The target is an antibiotic biosynthesis monooxygenase from Novosphingobium sp., or possibly one domain of it. Its binding site spans helices, strands and loops, with aromatic and aliphatic side chains lying among charged ones.

Target sequence: MITYIAHMRVRRENSDAYKALIDEMAANVQAHEPGVVFYESFISDSDPEAWVVIEVYRDEAAFKAHWETDYIRPSVERTKPLIEEGSLEIRRYVSP

Starting antibody Fv: VH: QVQLQESGPGLVAPSQSLSITCTVSGFSNIFFDDNWVRQPPGKGLEWLGMISFLDNLYYNSALKSRLSISKDNSKSQVFLKMNSLHTDDTARYYCARLDIFFEQYWGQGTTVTVSS VL: DIVLTQSPASLSASVGETVTITCRASGNIDKYLAWYQQKQGKSPQLLVYYASYRADGVPSRFSGSGSGTQYSLKINSLQPDDFGSYYCQHEDDPYTFGGGTKLEIK

Folding the sequences together gives this model.
């Protein structure tokens, strides 16, 4: 399995819009991507502007398939202005 | 603080091969596409090819038979190879890393002259 | 393959003027078009992506527009630092650049 953990900051005024975009992506993933094991967002309970998105893929093929969907590119473009500039940090993990 | 630095041969004879190394430093997001772009003296930009963050390879169709792009993640390096050089391949060669979230980083470029 | 035709190839203008540079695609590119600025002796810099979104740190006097096959970059109230070359690029395979527009001080 392959896990991506994305950290970003989302200003309070953008929180509702960002959550709506993530919920839309999660719905698309659930409907169309059986290779995705987990796809959810969370906020820090001590800092409501600190967000994390956790993505778990069965394998590399599932990860590639996610990024080749026709809904990913529009989602990325709508998401970019909602995230604080320079705050996005993504790390990759694999099963031991 | 991502920085890119091209390193190439400077002068190469016709019919030989060109190899350029792009060395990347600084921490960045893992969702970057690494591009090669060239610019002949006094002329416009020409996209050569790309290795995506999915490891897919894309090449300029007119040059595809002569181009090879690869990378070594352990050294943070991206490589361009071009075979069968002609004098028209004289240019400044750039590497560029473009984030799928629309941040970009360019090297200073390196000049390659193809001459006997 | 998509071909991008920029016009004009060169343009002379004075500080404070407003200029427009155009990029025509040989087929529909669905707003997947970037604009770059290149100052003499420097590397290119992204100005605009997805036809109309300004890159981070780009002044609001730069604006992109267009859809389908027709795209424009408008520069309001030219500053001395705006002179150089401008390129459009298709933001999809084969990532073709336009021929460029050289913007010179009058």
């Amino acid at each position: 399995m392959i896990t991506y953990i994305a950290h970003m900051r989302v200003r309070r005024e953008n929180s509702d819009a960002y959550k709506a975009l993530i919920d839309e992506m999660a719905a698309n993933v659930q409907a169309h991507e059986p290779g995705v094991v987990f796809y959810e967002s969370f906020i820090s309970d001590s800092d409501p502007e600190a967000w994390v998105v956790i993505e778990v893929y069965r394998d590399e093929a599932a990860f590639k398939a996610h990024w080749e969907t026709d809904y990913i590119r529009p989602s990325v473009e709508r998401t970019k202005p909602l995230i604080e500039e320079g705050s996005l940090e993504i790390r990759r993990y694999v099963s031991p | 603080q991502v920085q890119l630095q091209e390193s190439g041969p400077g002068l190469v004879a016709p019919s030989q091969s060109l190899s350029i190394t792009c060395t990347v430093s600084g921490f960045s997001n893992i969702f970057f596409d690494d591009n090669w772009v060239r610019q002949p003296p006094g002329k416009g930009l020409e996209w050569l090819g790309m290795i995506s963050f999915l490891d897919n390879l894309y090449y300029n169709s007119a040059l595809k038979s002569r181009l090879s792009i690869s990378k070594d993640n352990s050294k943070s390096q991206v490589f361009l190879k071009m075979n069968s050089l002609h004098t028209d391949d004289t240019a400044r060669y750039y590497c560029a890393r473009l984030d799928i979230f629309f941040e970009q980083y360019w090297g200073q470029g390196t000049t390659v002259t193809v001459s006997s | 393959d998509i071909v991008l035709t920029q016009s004009p190839a060169s343009l002379s203008a004075s500080v404070g003027e407003t200029v427009t540079i155009t990029c025509r695609a040989s087929g529909n590119i669905d707003k997947y078009l970037a604009w770059y600025q290149q100052k003499q002796g420097k590397s290119p810099q992204l100005l605009v992506y997805y036809a109309s979104y300004r890159a981070d740190g780009v002044p609001s006097r730069f604006s992109g527009s267009g859809s389908g096959t027709q795209y424009s970059l408008k520069i309001n109230s030219l500053q001395p630092d705006d002179f150089g070359s401008y390129y459009c690029q298709h933001e999809d395979d084969p990532y073709t650049f336009g021929g460029g527009t050289k913007l010179e001080i009058k």

All structures and outcomes here are model predictions, untested by experiment. Antibody residues are marked HC (heavy chain) or LC (light chain), and unmarked residues belong to the target. Numbering is sequential along each chain. The best design so far, initially the starting Fv, is called the parent.

The first candidate changes HC phenylalanine 31 to leucine in CDR-H1 and LC tyrosine 32 to glutamate in CDR-L1. Predicted affinity increases, and it becomes the parent. The leucine keeps the ring's contacts with Trp67 and Ile90 but gives up Tyr4 and Phe63. The glutamate turns simple packing against Arg73 into a salt bridge. Either a better-fitting hydrophobe or the charge pair could be responsible.

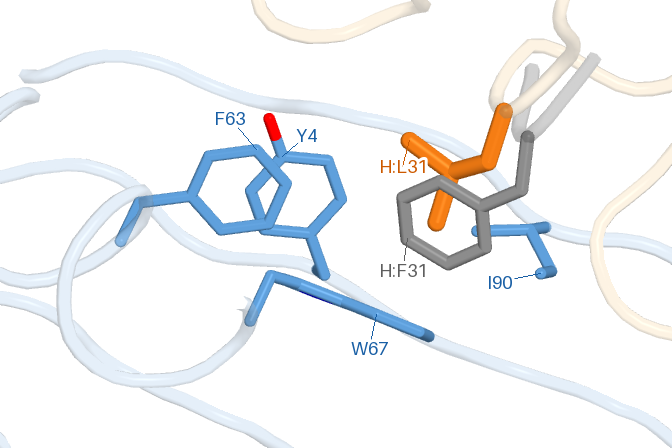
HC phenylalanine 31 to leucine beside Tyr4, Phe63, Trp67 and Ile90, with the old side chain gray, the new one orange and target residues blue. Only one of the repeated predictions is pictured each time, with dashes for its possible hydrogen bonds; the description keeps to bonds found in a majority of the models.

Mutating HC phenylalanine 53 to tyrosine in CDR-H2 and LC glutamate 91 to isoleucine in CDR-L3 is predicted to impair binding, so the parent stays. The tyrosine holds Trp67 but loses Phe63, perhaps because a hydroxyl suits this aromatic patch poorly. The isoleucine drops the glutamate's faint contact with Arg73.

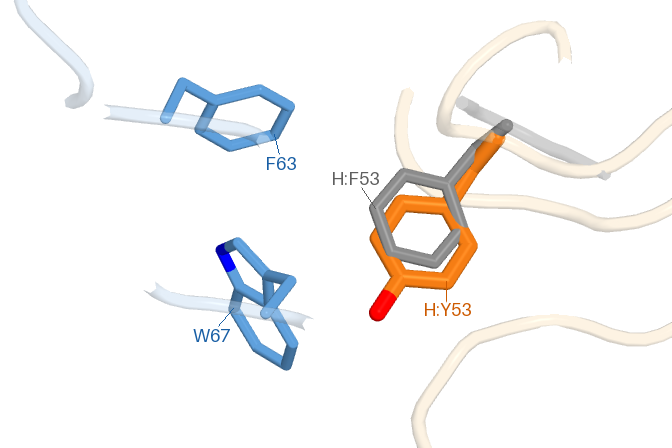
HC phenylalanine 53 to tyrosine, with Phe63 and Trp67.

A candidate with HC isoleucine 30 to valine in CDR-H1 and HC phenylalanine 102 to tyrosine in CDR-H3 outperforms in silico and replaces the parent. The valine no longer reaches Arg92, but keeps Tyr4, Ile90 and Arg91 and gains a backbone hydrogen bond with Ile90. A shorter side chain may let the loop settle against the target strand. The tyrosine only grazes Glu77, where phenylalanine rested.

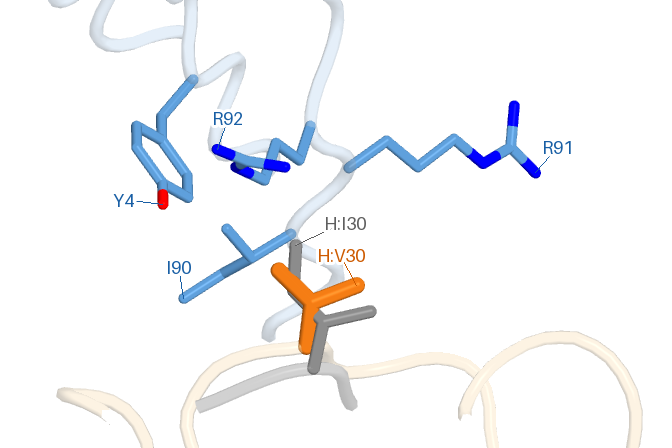
HC isoleucine 30 to valine, with Tyr4, Ile90, Arg91 and Arg92.

With HC phenylalanine 53 to glycine and framework LC tyrosine 49 to aspartate, predicted affinity decreases and the parent is retained. Glycine has no side chain to cover Phe63 and Trp67. The aspartate trades packing on Lys80 for a salt bridge to Arg73, but the antibody shifts, losing backbone hydrogen bonds to Ile90 and Lys64. The new charge pair apparently cannot offset these losses.

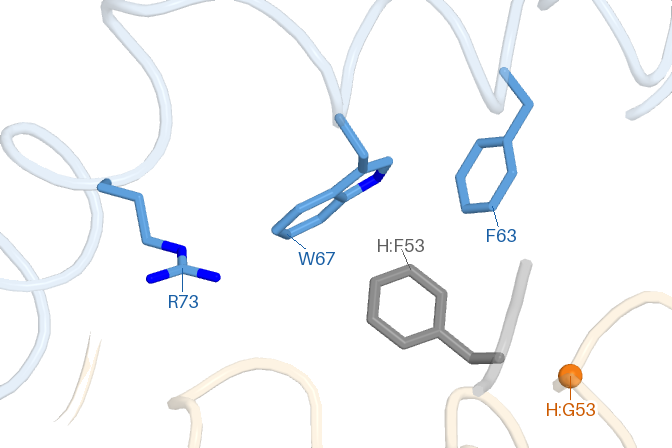
HC phenylalanine 53 to glycine, with Phe63, Trp67 and Arg73.

Pairing HC tyrosine 102 to glycine with LC aspartate 56 to tyrosine in CDR-L2 leaves predicted affinity about the same, and neither is kept. HC position 102 exchanges a marginal contact with Glu77 for one with Lys80. The new LC tyrosine still lies against Glu85, giving up a salt bridge to Lys80 while removing a like charge near Glu85. These effects may cancel.

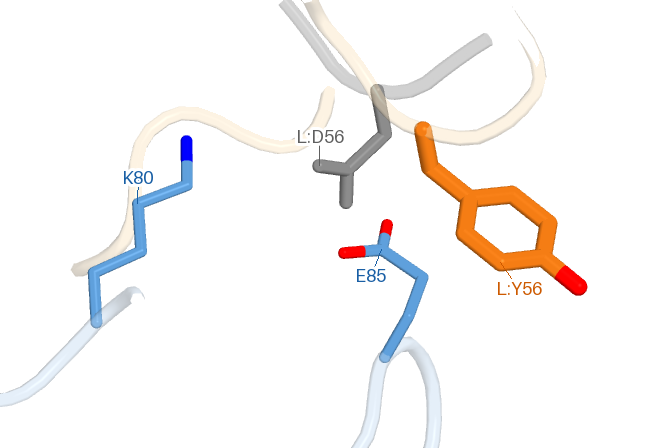
LC aspartate 56 to tyrosine, with Lys80 and Glu85.

HC phenylalanine 101 to valine in CDR-H3, combined with LC aspartate 56 to glutamate, gives what is expected to be a weaker binder, and it is set aside. Valine preserves the Lys80 and Leu88 contacts, including the backbone hydrogen bond to Lys80, but misses Val76 and Ile83, probably underfilling this hydrophobic surface. The glutamate loses the Lys80 salt bridge while remaining near the negative Glu85.

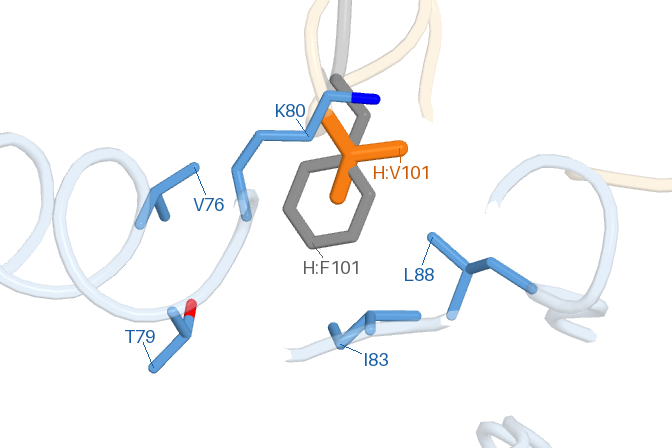
HC phenylalanine 101 to valine, with Val76, Thr79, Lys80, Ile83 and Leu88.

Another candidate carries HC asparagine 29 to aspartate in CDR-H1 and HC leucine 54 to arginine in CDR-H2. It underperforms badly in silico and is dropped. In the parent, the asparagine rests on Ile90 and the leucine on Phe63, Lys64 and Trp67. The mutant cannot be placed reliably, so its contacts are unknown, though charges beside nonpolar groups, and arginine beside Lys64, are plausible liabilities.

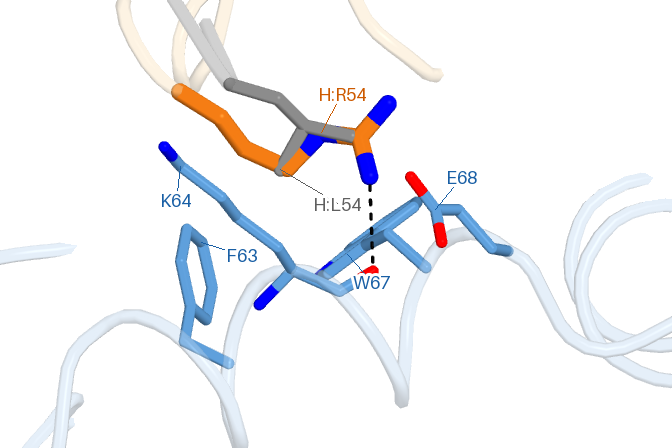
HC leucine 54 to arginine, with Phe63, Lys64, Trp67 and Glu68.

When HC leucine 31 to valine accompanies HC phenylalanine 101 to valine, predicted affinity decreases sharply, and the parent stands. HC Leu31, by now touching Tyr4, Phe63, Trp67 and Ile90, gives way to a residue that just brushes Tyr4. HC Val101 retains only Leu88. Shrinking both side chains likely strips too much hydrophobic contact.

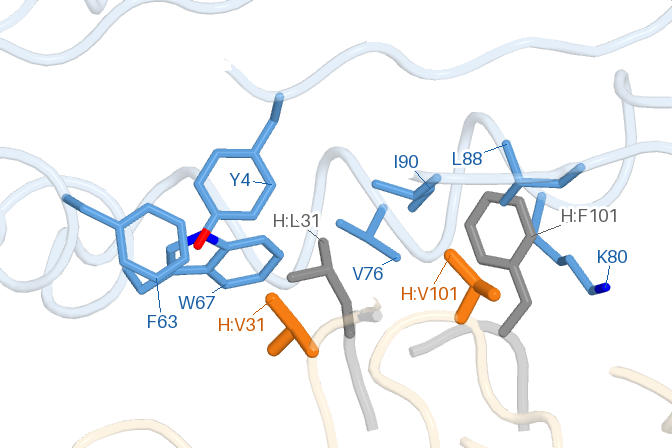
HC leucine 31 to valine and HC phenylalanine 101 to valine, with Tyr4, Phe63, Trp67, Val76, Lys80, Leu88 and Ile90.

HC valine 30 to isoleucine, with HC glutamate 103 to glutamine in CDR-H3, is predicted to impair binding and is not adopted. Isoleucine regains Arg92 but forfeits the backbone hydrogen bond with Ile90, and HC Leu31 leaves Tyr4. HC position 103 skims Glu85 either way, which points tentatively to the isoleucine as the cause.

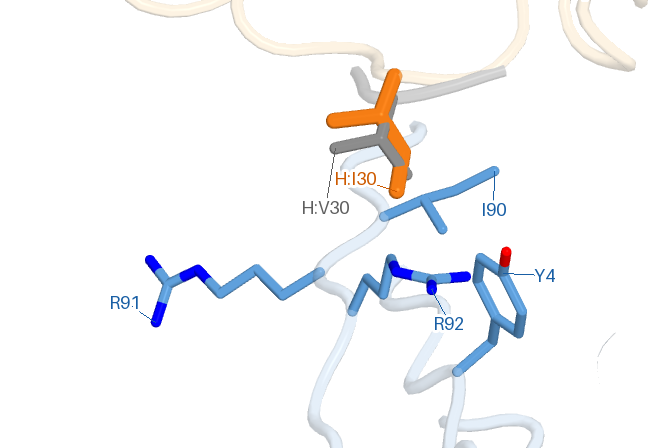
HC valine 30 to isoleucine, with Tyr4, Ile90, Arg91 and Arg92.

Changing HC asparagine 56 to aspartate in CDR-H2 and LC tyrosine 53 to asparagine in CDR-L2 is predicted to improve binding, and both carry forward. The aspartate forms a salt bridge with Lys64 where asparagine made no lasting contact. This attraction seems to outweigh the nearby negative Glu68 and the loss of the HC Leu54 backbone hydrogen bond to Lys64. Neither residue at LC position 53 steadily engages the target.

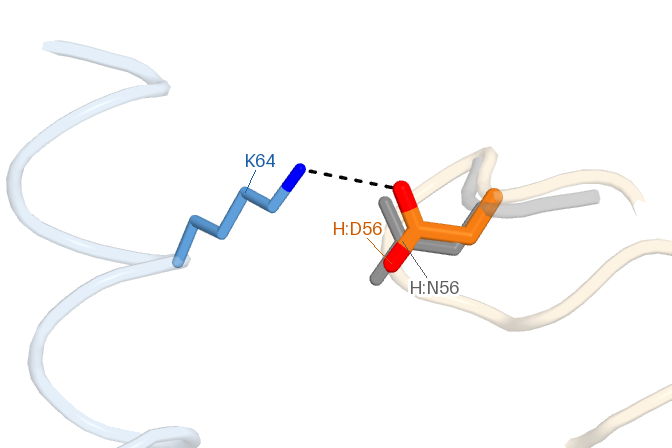
HC asparagine 56 to aspartate, with Lys64.

On this parent, HC valine 30 to isoleucine with HC tyrosine 102 to phenylalanine underperforms in silico, so both are discarded. Isoleucine adds Arg91 and Arg92 but again loses the Ile90 backbone bond, while either ring at HC position 102 remains peripheral. Backbone pairing appears to be worth more than extra side-chain reach.

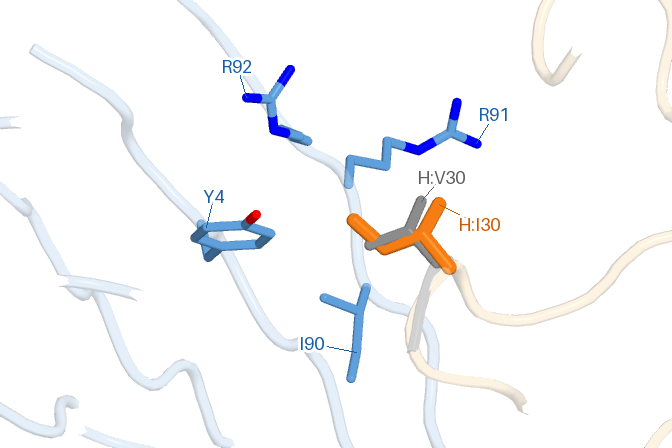
HC valine 30 to isoleucine, with Tyr4, Ile90, Arg91 and Arg92.

The candidate combining HC leucine 31 to isoleucine and HC phenylalanine 53 to valine is expected to be a much weaker binder, leaving the parent in place. The isoleucine loses Phe63 and the valine loses Trp67, both previously shared by the two positions. Side chains that branch close to the backbone may cover these rings poorly.

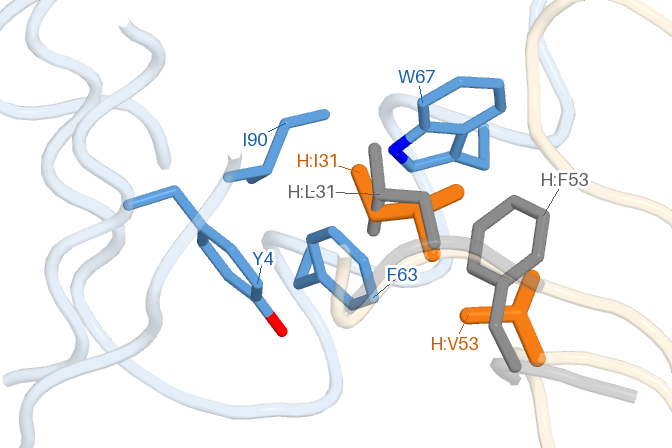
HC leucine 31 to isoleucine and HC phenylalanine 53 to valine, with Tyr4, Phe63, Trp67 and Ile90.

With HC serine 28 to threonine and HC phenylalanine 32 to leucine, both in CDR-H1, predicted affinity increases and the candidate becomes the parent. Like serine, threonine lies against Glu89 and hydrogen bonds to Ile90 backbone to backbone. HC position 32 makes no consistent contact before or after. The contacts do not explain the gain, although threonine's preference for extended conformations could help.

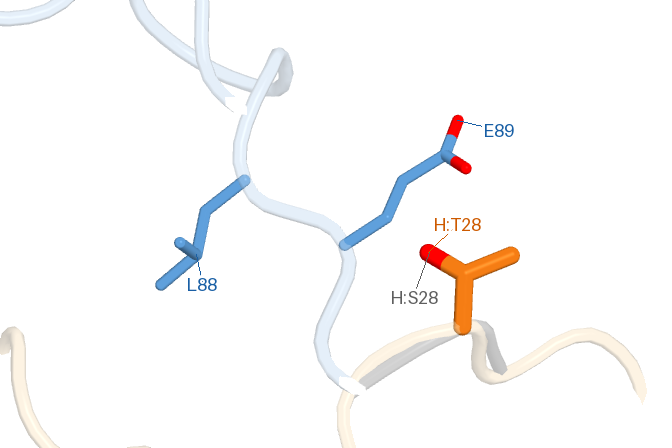
HC serine 28 to threonine, with Leu88 and Glu89.

LC glutamate 32 to tyrosine and LC glutamate 91 to alanine together perform much like the parent in silico, and are not kept. Neither glutamate holds the target in this parent; the tyrosine grazes Arg73 and the alanine adds no contact. The earlier Arg73 salt bridge, already absent, looks dispensable.

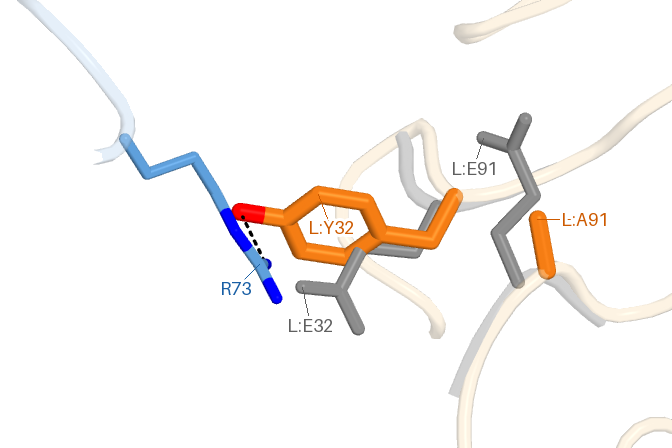
LC glutamate 32 to tyrosine and LC glutamate 91 to alanine, with Arg73.

Predicted affinity decreases with HC leucine 31 to tyrosine and LC aspartate 56 to serine, so the parent remains. The tyrosine keeps Tyr4, Trp67 and Ile90, adds Phe63 and hydrogen bonds to Glu55. The serine replaces a like-charge encounter with a hydrogen bond to Glu85. These seemingly favorable contacts leave the decline unexplained, though burying a bulky, polar ring may carry a cost.

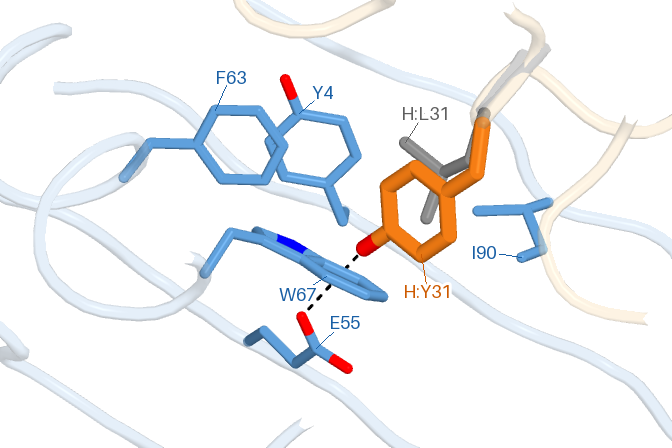
HC leucine 31 to tyrosine, with Tyr4, Glu55, Phe63, Trp67 and Ile90.

HC leucine 54 to glycine plus HC tyrosine 102 to isoleucine is predicted to impair binding severely and is rejected. Glycine abandons Phe63, Lys64 and Trp67, whereas the isoleucine gives up only a faint touch on Glu77. Uncovering the helix is the likelier cause.

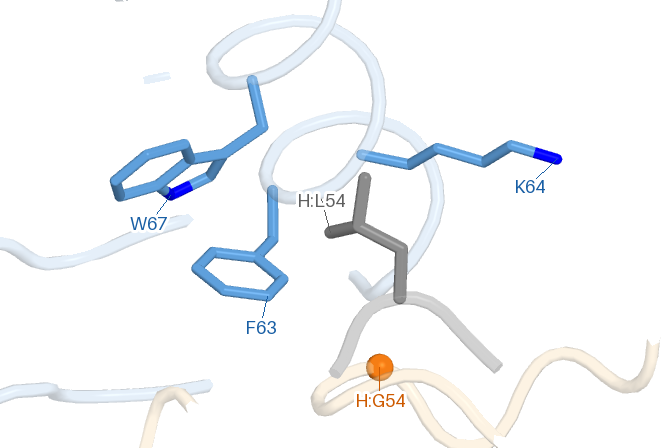
HC leucine 54 to glycine, with Phe63, Lys64 and Trp67.

A candidate with HC asparagine 29 to arginine and HC leucine 31 to methionine underperforms by a wide margin in silico and is dropped. Methionine keeps leucine's partners and adds Phe63. Arginine leaves Ile90 and hydrogen bonds to the Leu88 backbone, while HC Thr28 and HC Val30 both lose their backbone bonds with Ile90. Disrupted strand pairing probably accounts for the decline.

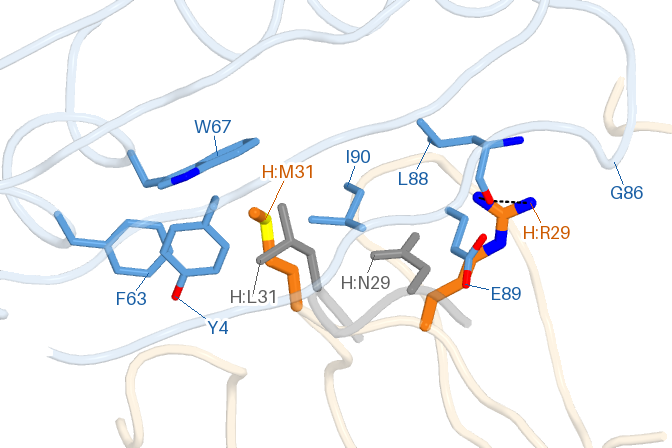
HC asparagine 29 to arginine and HC leucine 31 to methionine, with Tyr4, Phe63, Trp67, Leu88, Glu89 and Ile90.

The best design overall is the parent established by HC serine 28 to threonine and HC phenylalanine 32 to leucine. It also carries HC Val30, Leu31, Asp56 and Tyr102, and LC Glu32 and Asn53. It is expected to be a far stronger binder than the starting Fv, and its interface is modelled with confidence.

Final sequence: VH: QVQLQESGPGLVAPSQSLSITCTVSGFTNVLLDDNWVRQPPGKGLEWLGMISFLDDLYYNSALKSRLSISKDNSKSQVFLKMNSLHTDDTARYYCARLDIFYEQYWGQGTTVTVSS VL: DIVLTQSPASLSASVGETVTITCRASGNIDKELAWYQQKQGKSPQLLVYYASNRADGVPSRFSGSGSGTQYSLKINSLQPDDFGSYYCQHEDDPYTFGGGTKLEIK

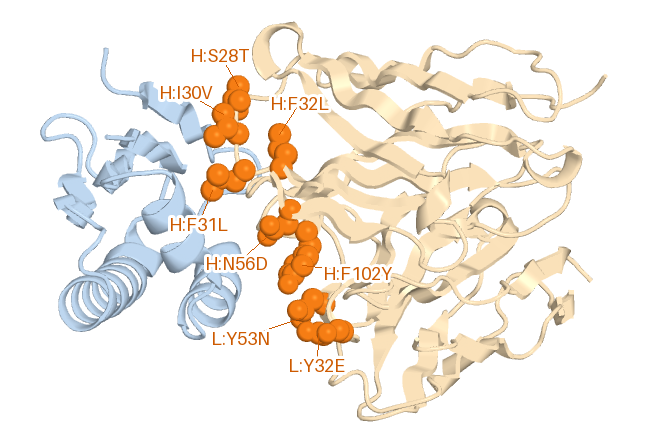
The final complex, with the target pale blue, the antibody pale orange and side chains that differ from the start as orange spheres.

Because mutations come in pairs, individual preferences remain inferences. The predictions favor a CDR-H1 that pairs with the Ile90 backbone through HC Thr28 and a compact HC Val30, with neutral HC Asn29 between them and HC Leu31 against Tyr4, Trp67 and Ile90. They favor substantial hydrophobes elsewhere: HC Phe53 and HC Leu54 over Phe63 and Trp67, and HC Phe101 across Val76, Thr79, Lys80, Ile83 and Leu88. Acidic side chains suit the lysines, with HC Asp56 meeting Lys64 and HC Glu103 meeting Lys80, while HC position 102 and LC positions 32 and 91 seem more permissive. The predictions argue against shrinking the hydrophobic anchors, placing charge at HC positions 29 or 54, or gaining side-chain contacts at the expense of backbone pairing with Ile90.